# Editing a minibinder against a GST N-terminal domain-containing protein

A phenylalanine on a target loop marks this site, and the starting minibinder surrounds it with side chains from two helices. The target is a GST N-terminal domain-containing protein from Gammaproteobacteria. All structures and binding effects here are computed, not measured.

Target sequence: MYTLYFIPSACSLAIQVMLRELNQAFTLVNQQSTENFIAVNPANVVPALVENGKVYTEGAAIMLHLLRTHPSELWPSSVGLQQQTIEDLMFANASMHPAYGRLFFATHAIANEQARQLFLEEAAKQINKLWQVVGLRLAQRENEGGYLGGRMPGAADIFLAVYARWGAHFFVDIQIPDNVQQMLESVMARQSFKAALLAEQSST

Starting binder: GLTEDDLDELTEIFLEQLRKVPRDSDPEAWARKYLRLMRRQYRRSLSDEGFARLARKVYAAAEEVRAERAR

Folding the sequences together gives this model.
């Protein structure tokens, strides 16, 4: 039994989707209504996943823990394919996520409206370069399911779908290649993703 | 495709962002920009009919802000 601390539509949404894809039981706790959340996670961010009193933090690390603990096609037996899985996940968490983070930072930290908009537009150009990389990786894989994870969405696919939803919060031109857009829409159309969105609404 | 709840969410996001842009800017111009961006971003999941419904909601939100600023 897991407890997942979440903020609506944040990276914790991806962890919830993965728990559902792996058929794992969990409860949700809204971080924003949790007193002294720093006692749970000193970094004061979500996701935070609790299992048997142990707290797991960092979205990529949480995903790896889930994949290695609950056998599925998403954690292959070969070391080479495991490396590819880790690289996809780290691209989502260490490249794409910080690139979107610049949009959120600028909105909060840059008071001058014209300067803020110029910064946002430059940040979006960097995001677009990363989406091109995802497009090239998907094309190279030629997976039958159309995901980086193979026949079913992997941790990276799920994180990328969550990040893609953030783009609407900014007046910037984010350009996602057609093959990537198709993959992201397939992730969001899954029952696991729909149920996760509903559960976040019900738990607030 | 995008549901009515999805269109409401996109409209609420537009409203939040519109209130952060320069107050002397034209809300309708921002609505047109947003709709162009959303048409491109959701080109696979947003039908012509869905886009028309989104546009109606977004322009109504822009007019609401214009009316608020005129008070």
């Amino acid at each position: 039994m897991y407890t997942l601390y979440f903020i609506p539509s944040a990276c914790s949404l991806a962890i919830q989707v993965m728990l559902r894809e792996l058929n794992q039981a969990f409860t949700l706790v809204n971080q924003q209504s949790t007193e002294n959340f720093i006692a749970v996670n000193p970094a004061n961010v979500v996701p935070a996943l609790v299992e048997n009193g142990k707290v797991y933090t960092e979205g990529a690390a949480i995903m790896l823990h889930l994949l290695r603990t609950h056998p599925s096609e998403l954690w292959p037996s070969s070391v080479g394919l495991q490396q590819q899985t880790i690289e996809d996940l780290m691209f989502a968490n260490a490249s794409m996520h910080p690139a979107y983070g610049r949009l959120f930072f600028a909105t909060h930290a840059i008071a001058n409206e014209q300067a803020r908009q110029l910064f946002l537009e430059e940040a979006a150009k960097q995001i677009n370069k990363l989406w091109q990389v995802v497009g090239l990786r998907l094309a190279q894989r030629e997976n039958e399911g159309g995901y980086l994870g193979g026949r079913m969405p992997g941790a990276a696919d799920i994180f990328l779908a969550v990040y893609a939803r953030w783009g609407a919060h900014f007046f910037v031109d984010i350009q996602i290649p057609d093959n990537v857009q198709q993959m992201l829409e397939s992730v969001m159309a899954r029952q696991s993703f729909k149920a996760a969105l509903l559960a976040e609404q019900s738990s607030t | 495709g995008l549901t009515e709840d999805d269109l409401d969410e996109l409209t609420e996001i537009f409203l939040e962002q519109l209130r952060k842009v320069p107050r002397d800017s034209d809300p309708e111009a921002w609505a047109r920009k947003y709709l162009r961006l959303m048409r491109r971003q959701y080109r696979r999941s947003l039908s012509d009919e869905g886009f028309a419904r989104l546009a109606r909601k977004v322009y109504a939100a822009a007019e609401e802000v214009r009316a608020e600023r005129a008070r």

That phenylalanine is Phe171. The binder has 71 residues, so every higher residue number belongs to the target. The starting design is the first running best.

1. Leu2 to Lys edits a binder loop residue with no stable target contact. Binding-wise, the variant is predicted to be severely impaired, and the edit is dropped. The binder can no longer be placed reliably, which the contacts do not explain.

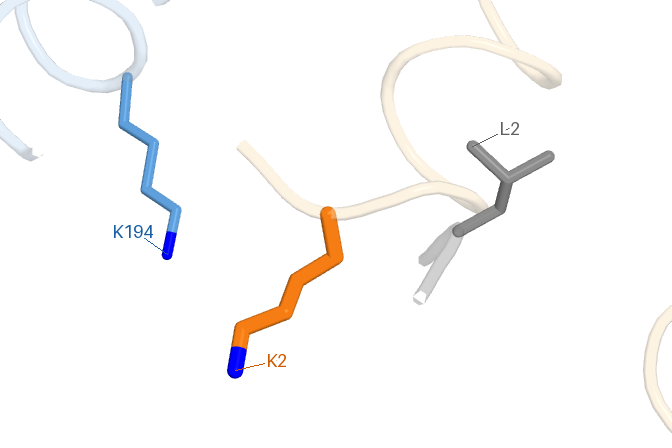
Leu2 to Lys laid onto the earlier pose near Lys194, with the old side chain gray, the new one orange and the target blue. Dashes in these pictures mark polar contacts in a single prediction; a bond that most other predictions lack is treated as absent in the text.

2. Tyr34 to Met replaces a helix 2 ring that rests against target Phe171. Under this variant, interaction with the target is expected to be strongly disfavoured, so Tyr34 stays. No dependable pose emerges, perhaps because a flexible chain cannot supply the ring's broad, rigid face.

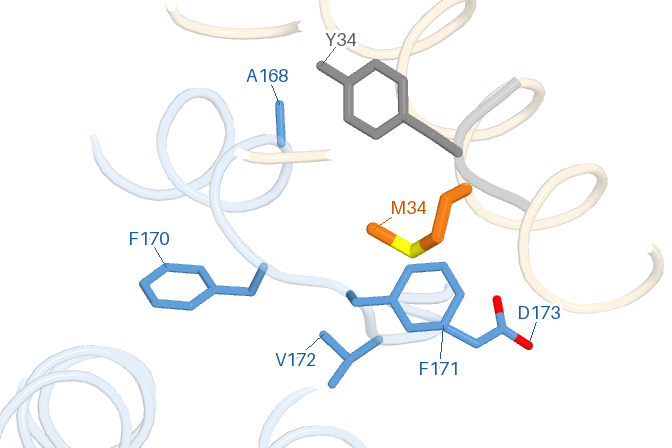
Tyr34 to Met, with target Ala168 and Phe170 through Asp173.

3. Gln17 to Glu, Arg40 to Lys and Gln41 to Arg come together. In helix 1, Gln17 touches target His169 and Phe171 and hydrogen-bonds to the His169 backbone. In helix 2, Arg40 forms a salt bridge with Asp173 and touches Gln175, while Gln41 hydrogen-bonds to the Ala164 backbone. With these edits applied, predicted binding is greatly enhanced, and this becomes the running best. Glu17 hydrogen-bonds to His169, Lys40 keeps the salt bridge, and Arg41 lies against Ile176 and hydrogen-bonds to Gln181. Elsewhere, binder Tyr34 gains a hydrogen bond to the Ala168 backbone, Arg44 shifts its salt bridge from Glu185 to Asp178, and Lys20 and Val21 lose their hold on Arg116 and Phe171. Arginine's reach and charge may suit this acidic region, but no single edit can be credited.

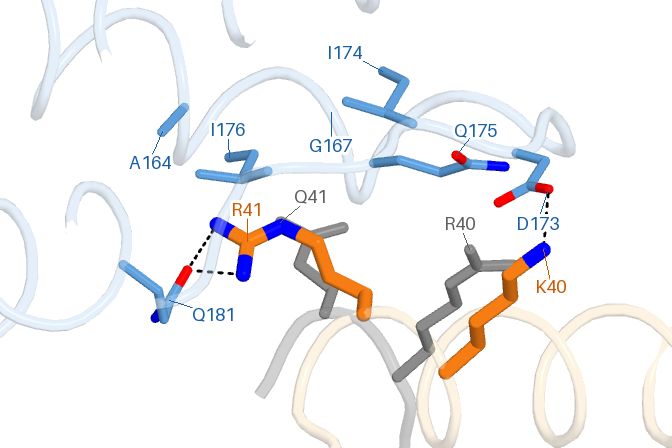
Gln41 to Arg and Arg40 to Lys, with target Ala164, Asp173, Ile176 and Gln181.

4. Val21 to Leu lengthens a binder loop side chain that only grazes target Phe171. Against the running best, the predicted advantage in binding goes to the variant, and Leu21 is carried forward. It makes no lasting target contact, and Tyr34 loses its hydrogen bond to Ala168, so the contacts leave the gain unexplained.

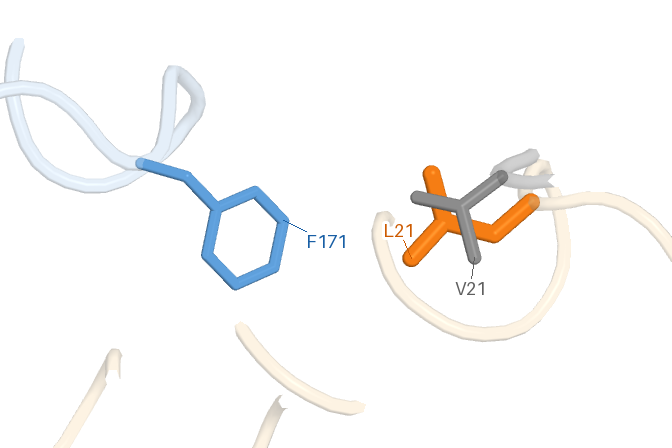
Val21 to Leu, with target Phe171.

5. Lys40 to Arg restores the starting residue where lysine pairs with target Asp173 and touches Gln175. The modelled complex suggests that this tightens binding, and the variant becomes the running best. Arg40 keeps the salt bridge, and neighbouring Arg41 gains contact with Ile174. The broad guanidinium group may pair better with the carboxylate, which suggests that variant 3 owes its gain to one or both of its other edits.

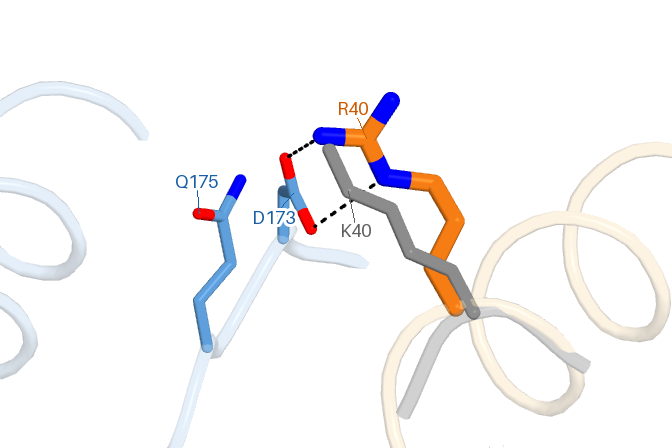
Lys40 to Arg, with target Asp173 and Gln175.

6. Glu17 to Met removes a charged side chain that hydrogen-bonds to target His169 and lies against Phe171. In predicted binding, the variant is essentially unchanged, and Glu17 stays. Met17 loses the hydrogen bond but touches His169, Phe170 and Phe171, while Tyr34 regains its bond to Ala168 and Arg44 meets Gln181. The added contacts may offset the lost polar one.

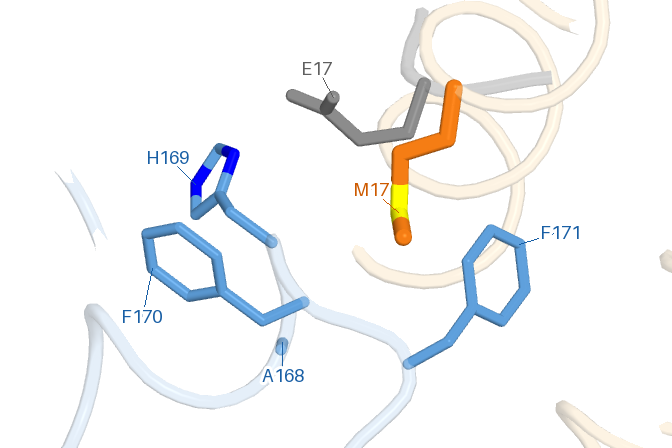
Glu17 to Met, with target Ala168 through Phe171.

7. Phe14 to Ile replaces a helix 1 ring that sits against target Phe171. Under this variant, the computed interaction is heavily disfavoured, and Phe14 is retained. The binder's placement becomes uncertain. A branched side chain probably cannot reproduce the fit of the flat phenyl ring, even though both are hydrophobic.

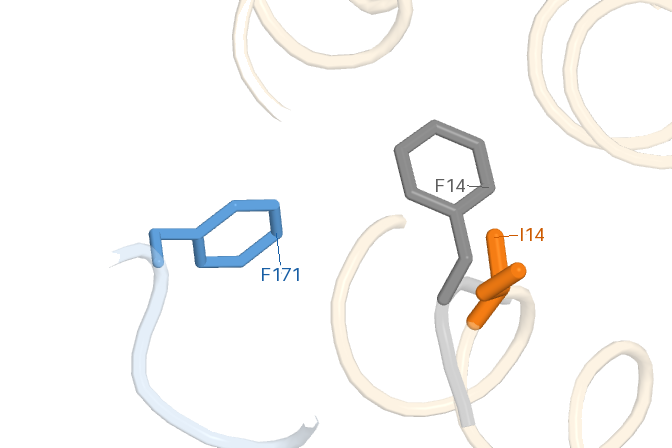
Phe14 to Ile laid onto the earlier pose, with target Phe171.

8. Leu37 to Ile moves the branch point of a helix 2 side chain lying across target Phe171, Val172 and Asp173. With this edit applied, binding is predicted to fall sharply, and Leu37 stays. Ile37 touches the same residues and Lys33 gains a salt bridge with Glu121, but Met38 loses Ala168 and Arg41 loses Ile174. Leucine's exact shape may be what seats the helix against the target loop.

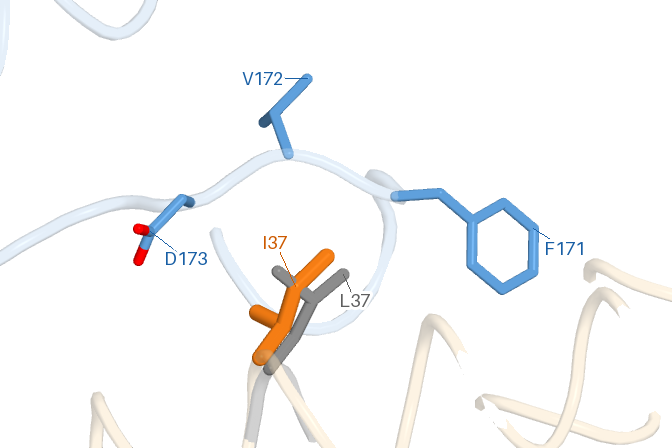
Leu37 to Ile, with target Phe171, Val172 and Asp173.

9. Tyr42 to Phe removes the hydroxyl from a helix 2 residue touching target Gln181. Against the running best, predicted binding is roughly a tie, and Tyr42 is kept. Phe42 only brushes Gln181, and Arg41 loses Ile174, suggesting that neither contact contributes much.

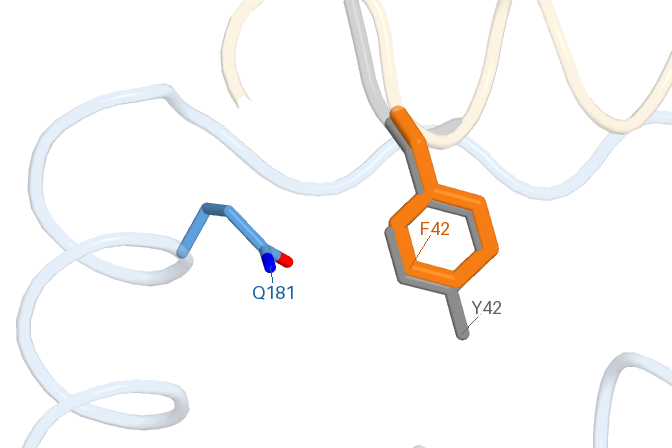
Tyr42 to Phe, with target Gln181.

10. Tyr34 to Ile puts a branched side chain where the ring meets target Phe171. The modelling suggests much looser binding, and the edit is discarded. As with methionine, no reliable pose results. Hydrophobicity alone seems insufficient here, though neither variant separates the role of the ring from that of its hydroxyl.

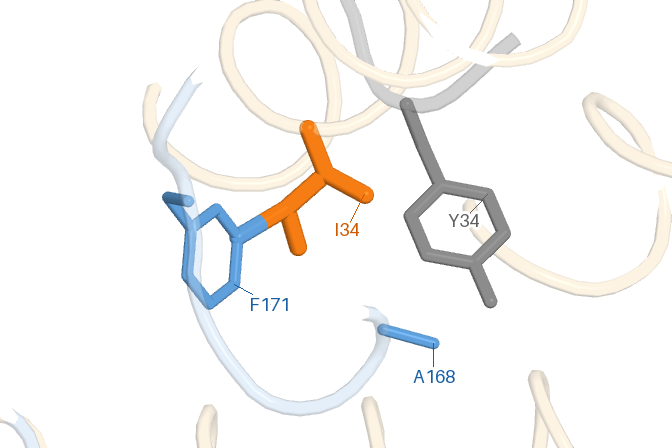
Tyr34 to Ile, with target Ala168 and Phe171.

11. Ile13 to Tyr enlarges a helix 1 residue nestled against target Ala168 and His169. Binding-wise, the variant is computed to be greatly impaired, so Ile13 remains. The binder finds no convincing position, plausibly because the long ring does not fit where the two helices meet.

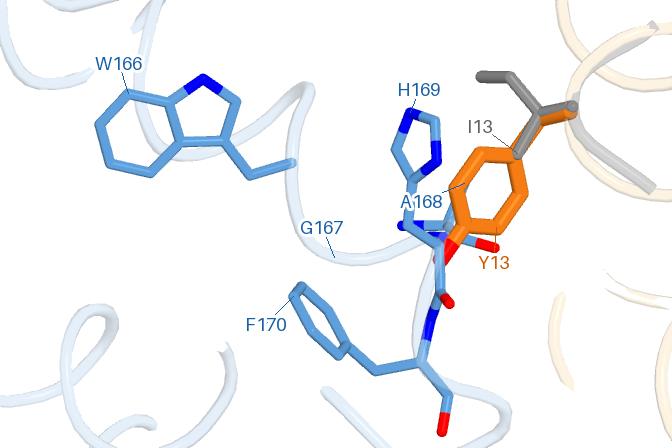
Ile13 to Tyr laid onto the earlier pose, with target Trp166 through Phe170.

12. Phe14 to Tyr adds a hydroxyl to the ring contacting target Phe171. Under this variant, interaction is predicted to be strongly disfavoured, and Phe14 stays. Tyr14 makes only glancing contact with Phe171, and Arg41 loses Ile174. Together with the isoleucine result, this suggests that the position needs both the shape and the nonpolar tip of phenylalanine.

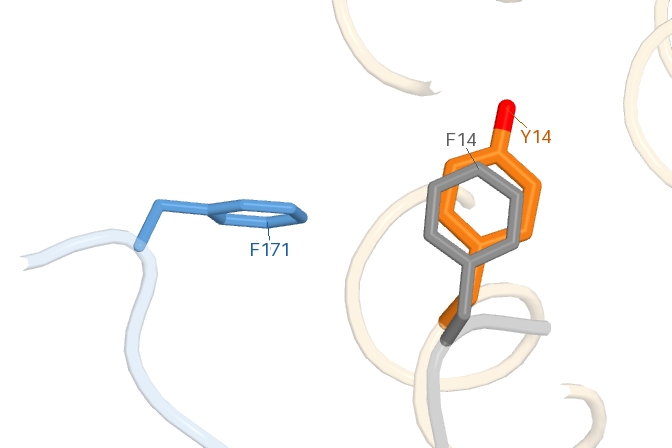
Phe14 to Tyr, with target Phe171.

13. Leu37 to Tyr introduces a ring where leucine meets target Phe171, Val172 and Asp173. With this edit applied, expected binding is reduced, and Leu37 is kept. Tyr37 retains those partners, and binder Pro22 gains contact with Glu113. The contacts show no obvious penalty, but the ring may fit the loop less snugly.

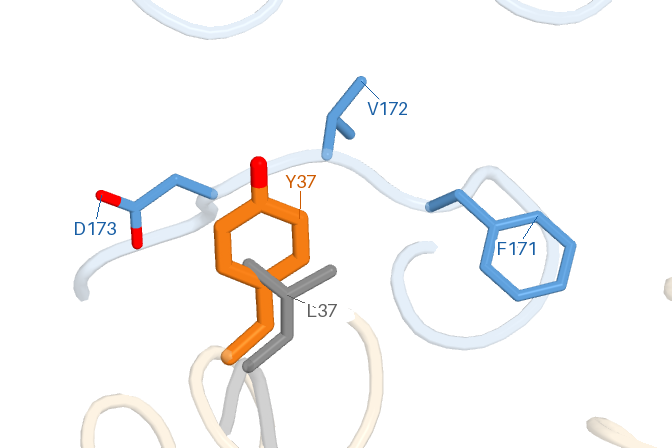
Leu37 to Tyr, with target Phe171, Val172 and Asp173.

14. Gly50 to Ala adds a methyl group in helix 3, at a position without persistent target contact. Variant and running best come out about level in computed binding, so Gly50 stays. Ala50 also stays clear of the target, and Arg41 loses Ile174. Alanine generally stabilises helices, but no benefit shows here.

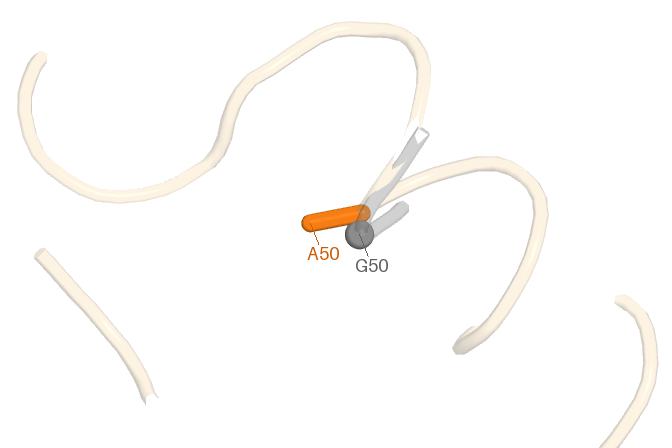
Gly50 to Ala, with no target residue close enough to be drawn.

15. Glu9 to Leu, Glu16 to Asp and Arg40 to Leu come together. In helix 1, Glu9 forms a salt bridge with target Arg165 and Glu16 skims His169, while in helix 2 Arg40 pairs with Asp173. The modelling suggests that these edits greatly loosen binding, and none is kept. No trustworthy pose remains. Removing the salt bridges is a likely cause, but the edits' separate effects are unknown.

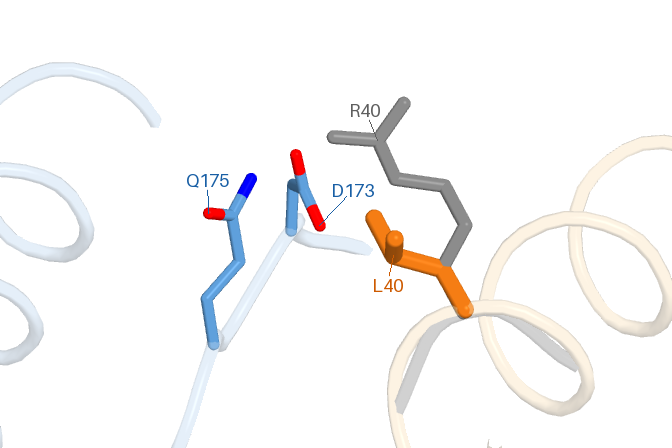
Arg40 to Leu laid onto the earlier pose, with target Asp173 and Gln175.

16. Arg43 to Tyr replaces a helix 2 residue that forms a salt bridge with target Asp178. Predicted binding is severely impaired, and Arg43 stays. Tyr43 touches and hydrogen-bonds to Asp178, Leu21 reaches Phe171, and Arg41 leaves Ile174 and Ile176 for Gly167. A neutral hydrogen bond probably cannot replace the charge pair, and the shift of Arg41 may add to the cost.

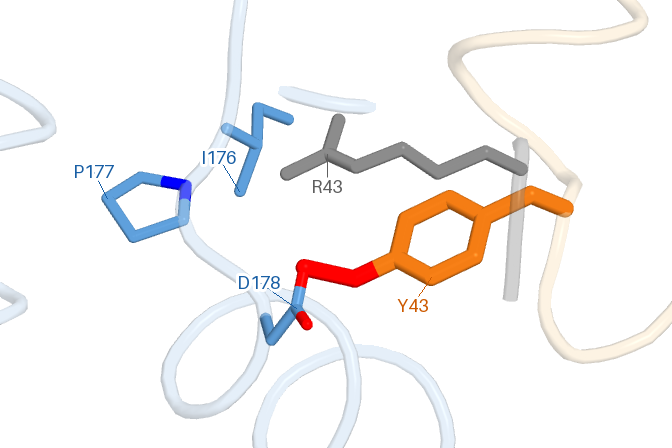
Arg43 to Tyr, with target Ile176, Pro177 and Asp178.

17. Leu10 to Trp enlarges a helix 1 residue in faint contact with target Ala168. Under this variant, the modelled interaction is strongly disfavoured, and Leu10 remains. Trp10 has no stable target contact. Pro22 meets Glu113, and Lys33 and Tyr34 gain hydrogen bonds to the target backbone, but Met38 loses Ala168 and Arg41 loses Ile174. The bulky ring may disturb how the binder's own helices fit together.

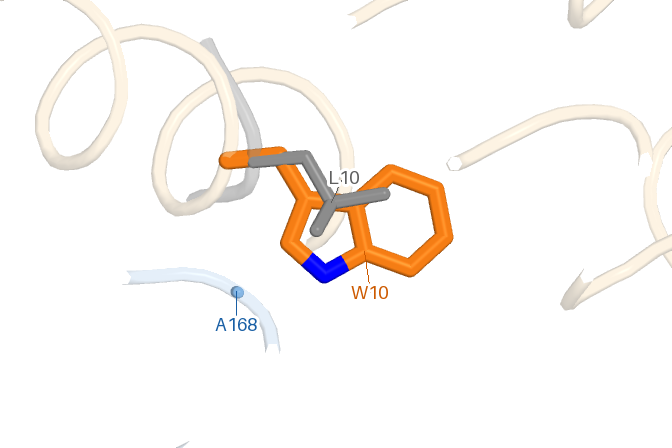
Leu10 to Trp, with target Ala168.

18. Leu37 to Trp puts an indole where leucine touches target Phe171, Val172 and Asp173. With this edit applied, predicted binding is greatly reduced, and the edit is dropped. Trp37 keeps those partners, and binder Leu21, Pro22 and Trp30 gain contacts. However, Glu9 loses Arg165, Glu17 loses its hydrogen bond to His169, and Met38 loses Ala168. The extra bulk may tilt the binder away from that target helix.

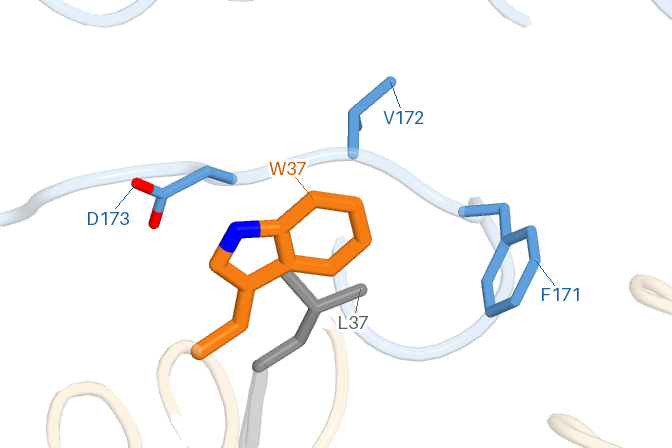
Leu37 to Trp, with target Phe171, Val172 and Asp173.

The overall best is variant 5, which differs from the start by Gln17 to Glu, Val21 to Leu and Gln41 to Arg. It is predicted to bind far better than the starting design, and its interface is modelled with confidence.

Final binder: GLTEDDLDELTEIFLEELRKLPRDSDPEAWARKYLRLMRRRYRRSLSDEGFARLARKVYAAAEEVRAERAR

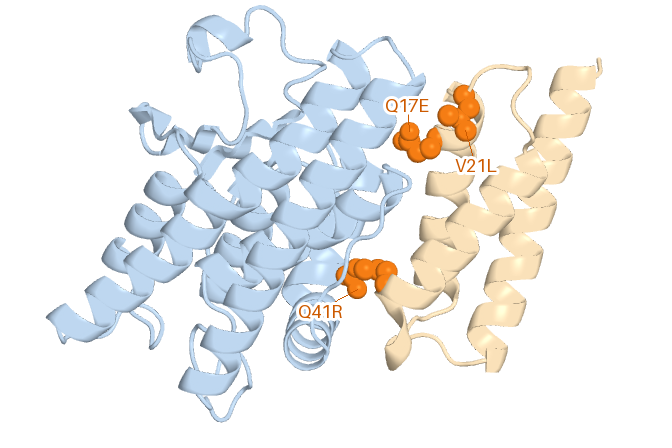
The whole final complex, with the target pale blue, the binder pale orange and the side chains that differ from the start as orange spheres.

The predictions favour a closely fitted hydrophobic cradle for target Phe171, built from binder Phe14, Tyr34 and Leu37, with the untested Trp30 and Lys33 alongside. Next to it, Ile13 and Met38 cover target Ala168, and every variant that keeps a pose but loses the Met38 contact fares far worse. Position 17 accepts glutamate or methionine against His169, and position 42 accepts tyrosine or phenylalanine. Leucine is favoured over valine at 21 for reasons the contacts do not show.

Around this core, the predictions favour complementary charges: binder Arg40 for target Asp173, Arg43 for Asp178 and probably Glu9 for Arg165. Arg41 reaches Ile176 and Gln181, though its contribution is never isolated. They disfavour extra bulk at positions 10, 13 and 37, isoleucine at 37, aliphatic replacements for the rings at 14 and 34, a hydroxyl at 14, lysine at 2, and edits that strip out those salt bridges.